# Minibinder against a gammaproteobacterial beta-glucanase

The target is a beta-glucanase from Gammaproteobacteria; the sequence may be one domain of it.

Target sequence: MNKILTFFATALLAIGCSSTLSPQAPATQAPAVLDYGDHTSQTLTTNAWKALIAGNYEHAIKYTEKCAELYEDRARAMQASLKAKAHIDKVHDYWALNDVGTSYFIKGEALTKLGKKNEAVAAYKVVRDELFYAQAWDPKGWFWSPADAAYPKINALSGDF

Starting design: MPRWLAALSPDERLFQLEAGRRELEAGGPLPDFSEPPFGLPPEPYPEVTAEEFYAIVEEAKREYEESQ

Every structure and every outcome on this page is computed, and no experiment has yet checked any of them.

## 1. A19V

What A19V produces, where the target is concerned, is weaker binding, by prediction. The starting design therefore remains the running best. Ala19 sits on the binder's second helix, where its small side chain lies against the target's Trp137 and Phe143. For Val19 the model settles on no reliable placement, so its new contacts can't be read. The likely problem is bulk: valine is larger than alanine, and the space beside these two aromatic residues may be limited.

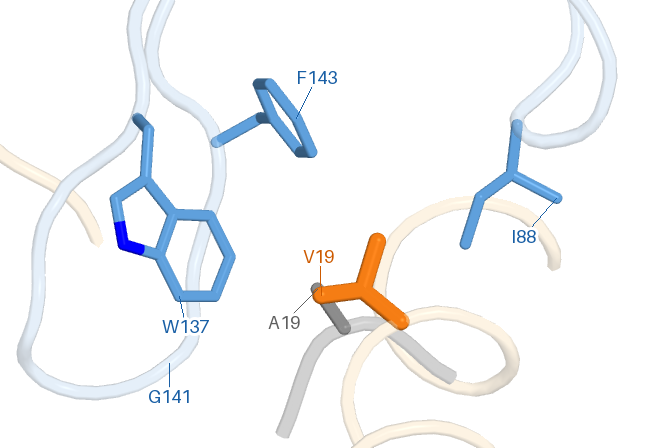
Close-up of A19V, with the old side chain in gray, the new one in orange and the target's Ile88, Trp137, Gly141 and Phe143 in blue. Here and below, any dashes link polar atoms that lie close in one sampled model; the text follows the consensus of the predictions, so the two can differ.

## 2. G20S

With G20S present, the binder's hold on the target is predicted to tighten by a large margin, and this mutant becomes the running best. Residue 20 is next along the second helix. Gly20 has no side chain beyond a hydrogen and only grazes the target's Gly141. Ser20 is still small, but its side chain makes a hydrogen bond to the backbone of Gly141. That added polar contact is the probable source of the gain.

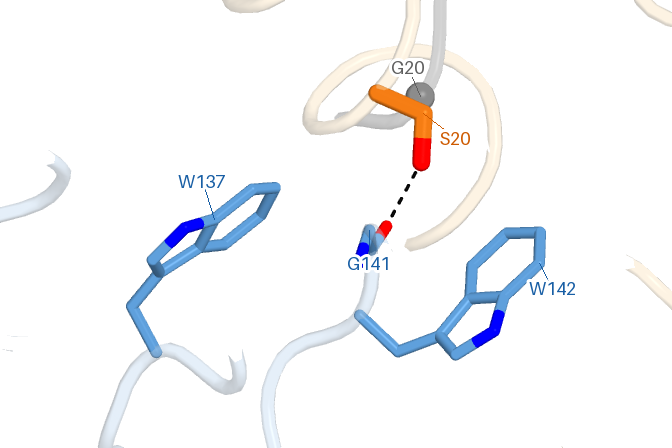
Close-up of G20S beside the target's Trp137, Gly141 and Trp142.

## 3. P37Y

As a result of P37Y, affinity toward the target is lost, according to the model, and the swap is not kept. Pro37 is in the loop after the second helix and rests against the target's Trp142. Tyr37 keeps that contact and adds one with the target's Trp144. On contacts alone the mutant should do at least as well, so they don't explain the loss. A larger aromatic side chain here touches more of the target without being predicted to bind it better.

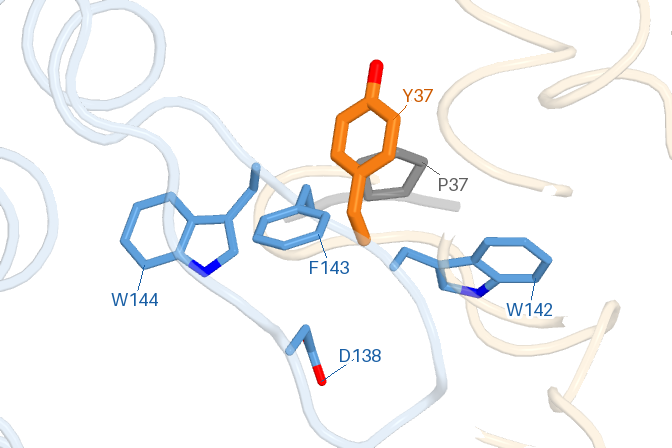
Close-up of P37Y with the target's Asp138, Trp142, Phe143 and Trp144.

## 4. F38P

The F38P variant binds the target much worse, probably, so the running best stands. Phe38, one step further along the loop, reaches four target residues: Phe7, Phe105, Trp144 and Ala149. Pro38 keeps only Trp144. Proline is much smaller than phenylalanine and has no aromatic ring, and the likely cost is the greasy contact it can no longer make with the other three.

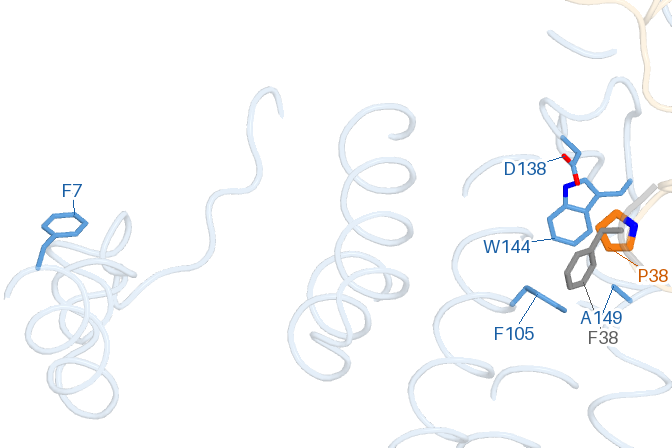
Close-up of F38P with the target's Phe7, Phe105, Asp138, Trp144 and Ala149.

## 5. Q16S + E35Q

What Q16S + E35Q produces, where the target is concerned, is predicted to be far weaker binding. Neither swap is carried forward. In the running best, Gln16 on the second helix lies against the target's Trp142 and Phe143, and its side chain hydrogen-bonds to the backbone of Phe143. Glu35, in the loop, touches the target's Lys140, and its own backbone hydrogen-bonds to Trp142. Neither new side chain has a dependable modelled position. Serine is shorter than glutamine and may fall short of the old contacts, but the pair was made together, so the loss can't be divided between them.

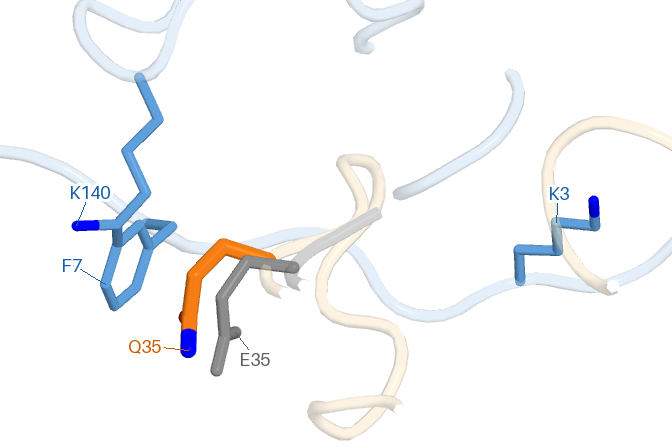
Close-up of E35Q, one of the two swaps, with the target's Lys3, Phe7 and Lys140.

## 6. Q16E

With Q16E present, the binder's hold on the target is expected to loosen severely, and the running best is unchanged. This swap tests position 16 alone. Glu16 keeps the hydrogen bond to the backbone of the target's Phe143 and the contact with Trp142, but no longer rests against the Phe143 side chain. Nearby, the binder's Phe15 loses touch with the target's Val91 and Gln135. Glutamine and glutamate are nearly the same size, so the added negative charge is the likely culprit.

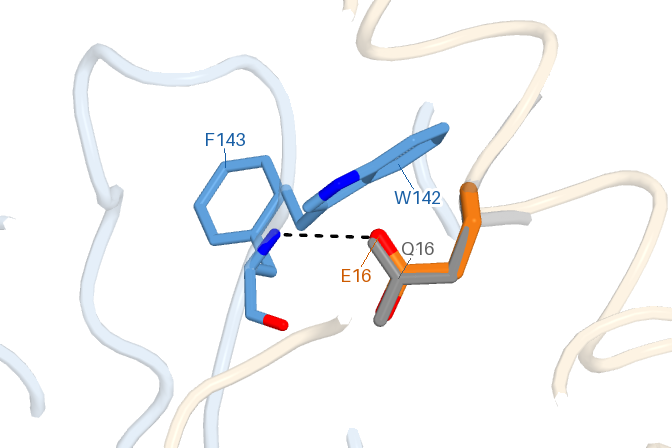
Close-up of Q16E with the target's Trp142 and Phe143.

## 7. F15I + F33K

As a result of F15I + F33K, much affinity toward the target is lost in the prediction, and both swaps are dropped. Phe15, on the second helix, is the binder's broadest contact, touching the target's His87, Ile88, Val91, Gln135 and Phe143. Phe33, in the loop, lies against Trp142. The model is unsure where either replacement goes. Both swaps remove an aromatic ring, and F33K also puts a positive charge beside a tryptophan. Either could hurt, and this mutant doesn't show which matters more.

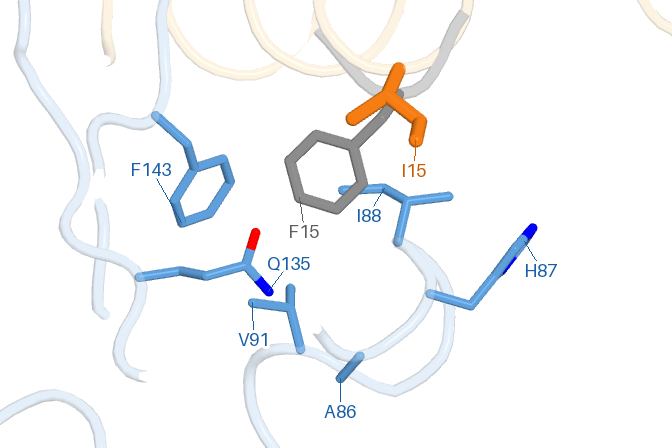
Close-up of F15I, laid onto the earlier design's pose, with the target's Ala86, His87, Ile88, Val91, Gln135 and Phe143.

## 8. W4N + F38I

The W4N + F38I variant binds the target far worse, probably, and the running best holds its place. Trp4, on the first helix, rests against the target's Trp142, while Phe38 covers Phe7, Phe105, Trp144 and Ala149 from the loop. No trustworthy position emerges for Asn4 or Ile38. Asparagine is small and polar, a poor stand-in for tryptophan against another tryptophan, but the share of each swap in the loss stays open.

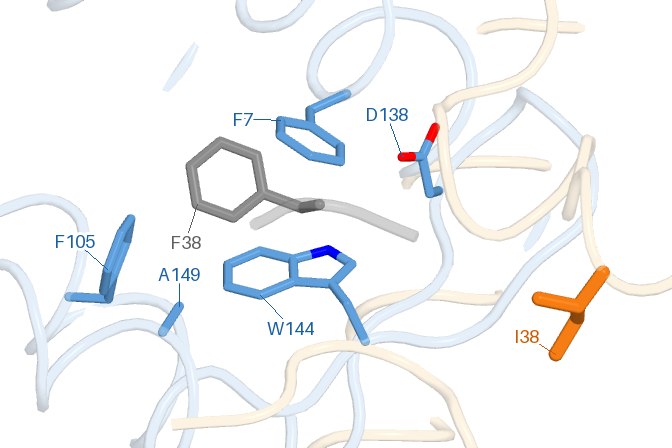
Close-up of F38I, laid onto the earlier design's pose, with the target's Phe7, Phe105, Asp138, Trp144 and Ala149.

## 9. W4I

What W4I produces, where the target is concerned, is much weaker binding, if the model is right, and Trp4 stays. Here position 4 changes alone. Its only listed partner is the target's Trp142, and the modelled placement of Ile4 is too uncertain to say what replaces that contact. Isoleucine is greasy, so hydrophobic character alone seems not to be enough. The size or aromatic ring of tryptophan probably matters too.

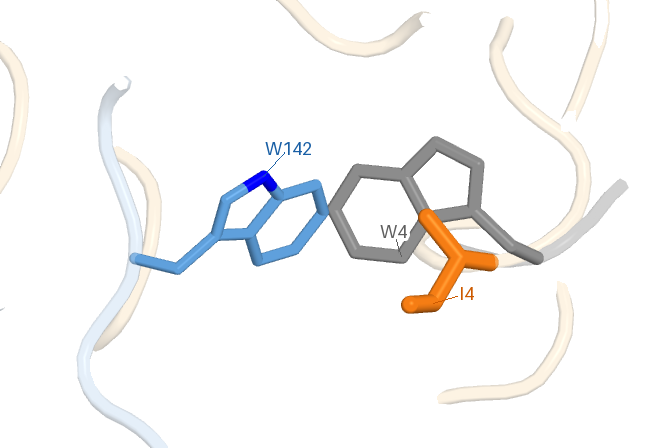
Close-up of W4I with the target's Trp142.

## 10. E35T + F38M

With E35T + F38M present, the binder's hold on the target is predicted to tighten, and the pair joins G20S in the new running best. Thr35 preserves what Glu35 had: contact with the target's Lys140 and a hydrogen bond from the binder's backbone to Trp142. Met38 keeps Phe105 and Trp144 but gives up Phe7 and Ala149. Elsewhere, the binder's Leu17 now rests against Trp142. That new contact may help, though the gain belongs to the pair, and neither swap can claim it alone. A negative charge at position 35 at least appears unnecessary.

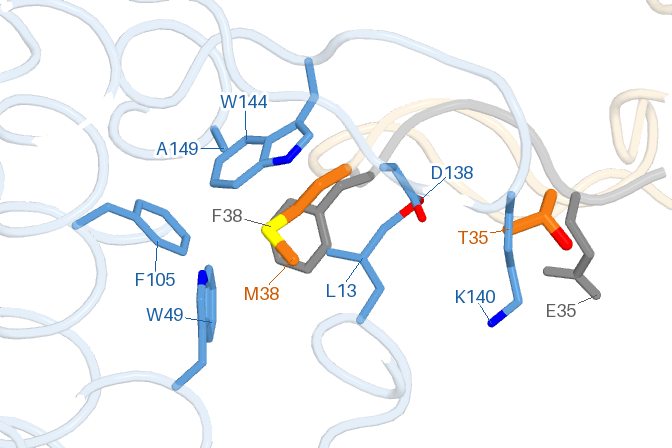
Close-up of E35T and F38M with the target's Leu13, Trp49, Phe105, Asp138, Lys140, Trp144 and Ala149.

## 11. Q16E + E23I

As a result of Q16E + E23I, a great deal of affinity toward the target is lost, by the model's estimate, and the running best carries on. Gln16 has the same role as before, against the target's Trp142 and Phe143. Glu23, further along the second helix, lies against Trp137. The model can't place either new side chain with assurance. Q16E alone was predicted to be very harmful in the earlier background, so it may account for much of this loss; the effect of E23I remains unknown.

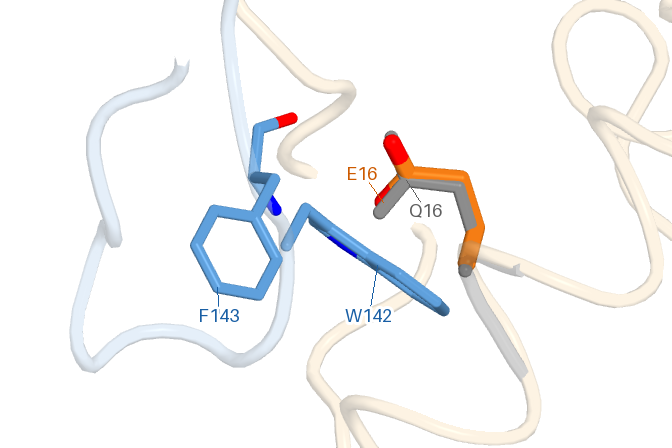
Close-up of Q16E, laid onto the earlier design's pose, with the target's Trp142 and Phe143.

## 12. F15L

The F15L variant binds the target much worse, probably, and Phe15 is retained. This swap isolates the position that touches the target's His87, Ile88, Val91, Gln135 and Phe143. Leucine is also hydrophobic, but it is smaller and has no ring, and its modelled position is not reliable. The inference is that this broad, mostly greasy site needs the full size or aromatic face of phenylalanine.

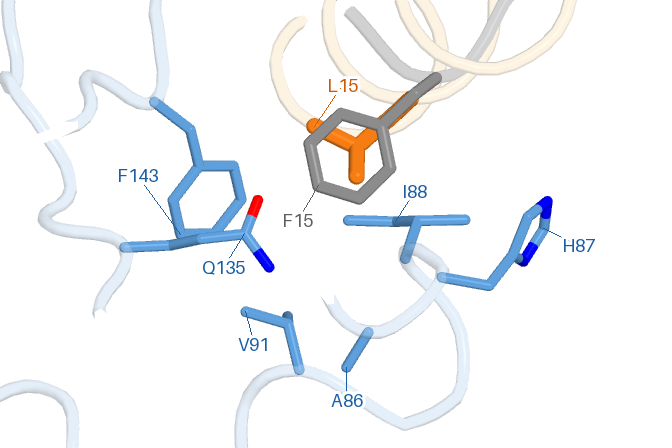
Close-up of F15L with the target's Ala86, His87, Ile88, Val91, Gln135 and Phe143.

## 13. R22Y + E23R

What R22Y + E23R produces, where the target is concerned, is predicted to be far weaker binding, so neither swap is adopted. Arg22, on the second helix, touches the target's Ile88 and forms a salt bridge with Asp89. Tyr22 keeps Ile88 but, being uncharged, can't keep the salt bridge. Arg23 still lies against Trp137, as Glu23 did, while the binder's Leu17 loses Trp142. The missing salt bridge is a plausible cause, though E23R may contribute.

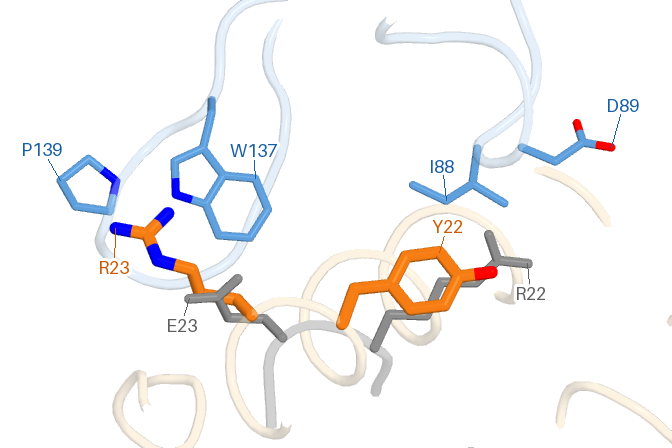
Close-up of R22Y and E23R with the target's Ile88, Asp89, Trp137 and Pro139.

## 14. L17V + A19W

With L17V + A19W present, the binder's hold on the target is expected to loosen greatly, and the running best survives. Leu17 rests against the target's Trp142; the shorter Val17 has no lasting contact. Ala19 touches Phe143 in this background, whereas Trp19 spreads over Ile88, Val91, His92, Trp137 and Phe143. More contact at position 19 thus comes with a worse prediction. Crowding by the large tryptophan is one possible reason, and the lost Leu17 contact is another.

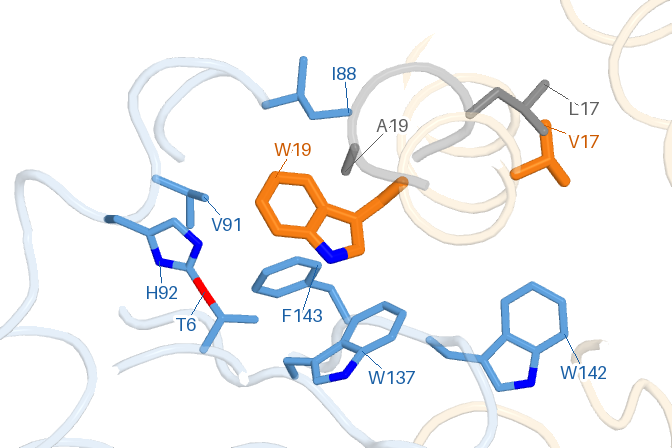
Close-up of L17V and A19W with the target's Thr6, Ile88, Val91, His92, Trp137, Trp142 and Phe143.

## 15. D32N + F33L

As a result of D32N + F33L, affinity toward the target is heavily reduced, the model suggests, and the loop keeps its sequence. Asp32 holds the target through its backbone, with hydrogen bonds to Lys140 and Trp142. Asn32 only brushes both residues. Leu33 stays against Trp142, as Phe33 was, and the binder's Ser20 gains contact with Trp142. The lost backbone bonds are the clearest change, but the two swaps aren't separated.

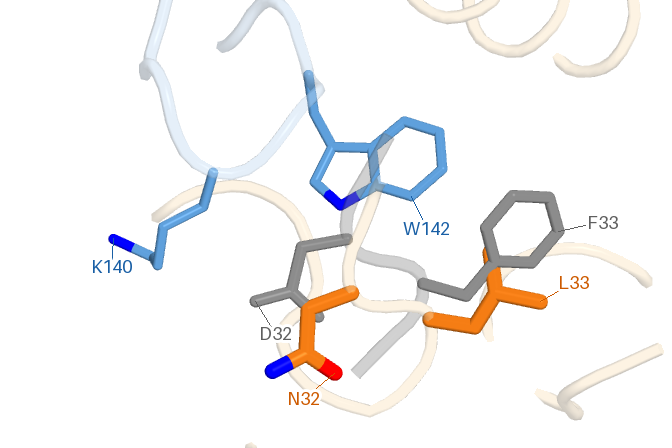
Close-up of D32N and F33L with the target's Lys140 and Trp142.

## 16. Q16M

The Q16M variant binds the target far worse, probably, and Gln16 remains. Met16 still rests against the target's Trp142 but loses both Phe143 contacts: the side-chain packing and the hydrogen bond to the backbone. Methionine is of similar length but can't replace the polar amide of glutamine, which is the likely weakness.

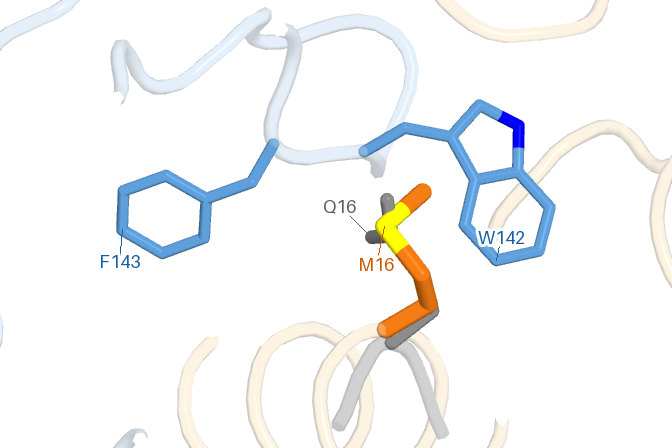
Close-up of Q16M with the target's Trp142 and Phe143.

## 17. R22Q

What R22Q produces, where the target is concerned, is weaker binding, by prediction, and Arg22 stays in the running best. Gln22 is polar but uncharged. The salt bridge with the target's Asp89 is gone, and contact with Ile88 is marginal. The binder's Phe15 also loses Val91 and Gln135. Losing the positive charge opposite Asp89 is the simplest explanation.

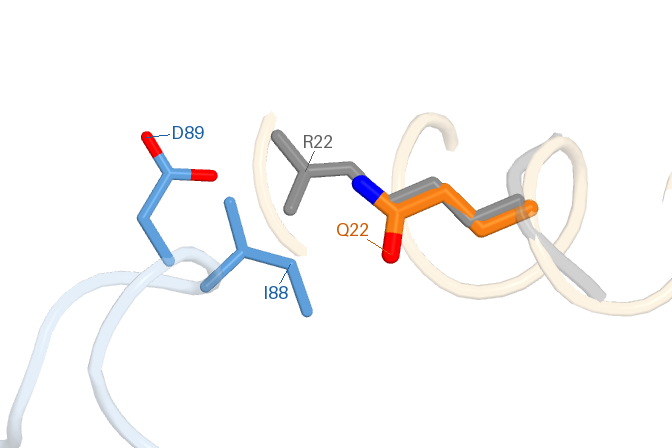
Close-up of R22Q with the target's Ile88 and Asp89.

## 18. L17I + E23A

With L17I + E23A present, the binder's hold on the target is predicted to stay about the same, so the running best is not replaced. Ile17 lies against the target's Trp142 just as Leu17 does, and Ala23 still touches Trp137 despite being smaller and uncharged. The preserved contacts fit the flat result, although two opposing effects could also cancel out.

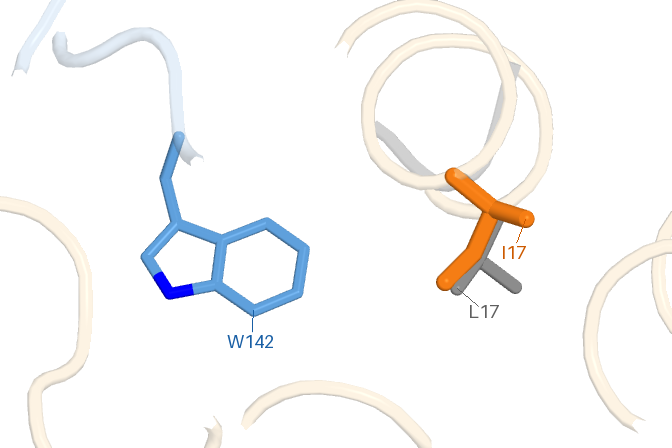
Close-up of L17I, one of the two swaps, with the target's Trp142.

## 19. A19M

As a result of A19M, much affinity toward the target is lost, again by prediction, and the swap is rejected. Met19 keeps the target's Phe143 and adds Ile88 and Val91. Meanwhile the binder's Phe15 loses His87 and Val91, and Pro37 loses Trp144. The longer side chain probably crowds its neighbours, so its own new contacts don't make up for theirs.

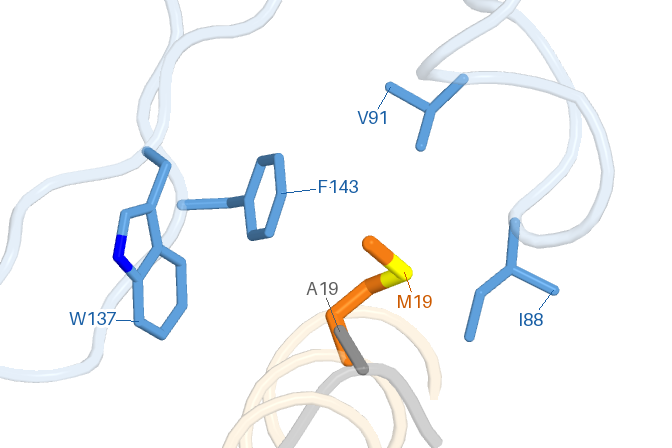
Close-up of A19M with the target's Ile88, Val91, Trp137 and Phe143.

## The best design

The overall best is the E35T + F38M mutant, which also carries G20S. It is predicted to bind far better than the starting design, and its modelled interface is confident.

Final design: MPRWLAALSPDERLFQLEASRRELEAGGPLPDFSTPPMGLPPEPYPEVTAEEFYAIVEEAKREYEESQ

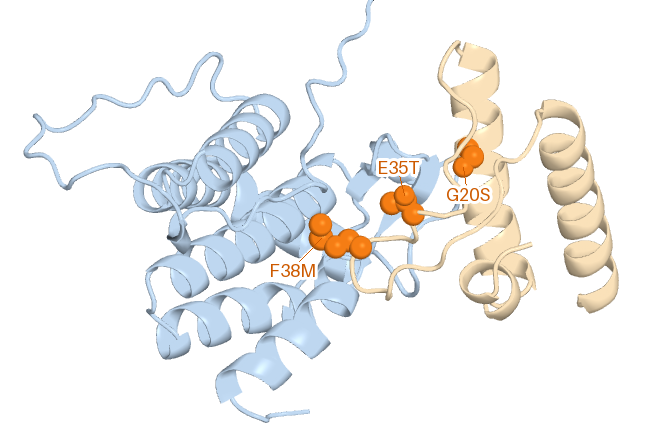
The whole final complex, with the target in pale blue, the binder in pale orange and the side chains that differ from the start as orange spheres.

## What this target wants from a binder

The predictions favor a second helix that combines one large aromatic side chain, small residues and well-placed polar groups. Position 15 wants phenylalanine against the target's His87, Ile88, Val91, Gln135 and Phe143; leucine alone is predicted to be much worse. Position 16 wants glutamine, which is neutral and able to hydrogen-bond to the backbone of Phe143. Both a negative charge and a purely greasy side chain fare badly there.

Position 19 favors alanine. Valine and methionine each lose on their own, and tryptophan loses alongside another swap, so extra contact is no safe guide. Position 20 favors serine, for its hydrogen bond to the backbone of Gly141. Position 22 favors a positive charge facing Asp89. Positions 17 and 23 look more forgiving: isoleucine and alanine together change little, though other replacements there were tested only in losing pairs.

Trp142 is the shared anchor for the first helix and the loop. Tryptophan at position 4 suits it, and isoleucine doesn't replace it. In the loop, the predictions favor keeping Asp32 and Phe33, but with less certainty, since neither was changed alone. Proline at 37 is preferred over tyrosine. Threonine at 35 and methionine at 38 work as a pair; position 38 seems to need a sizeable greasy side chain, and proline is a poor choice.

Above all, avoid bulk at position 19, a negative charge at 16 and the loss of the positive charge at 22.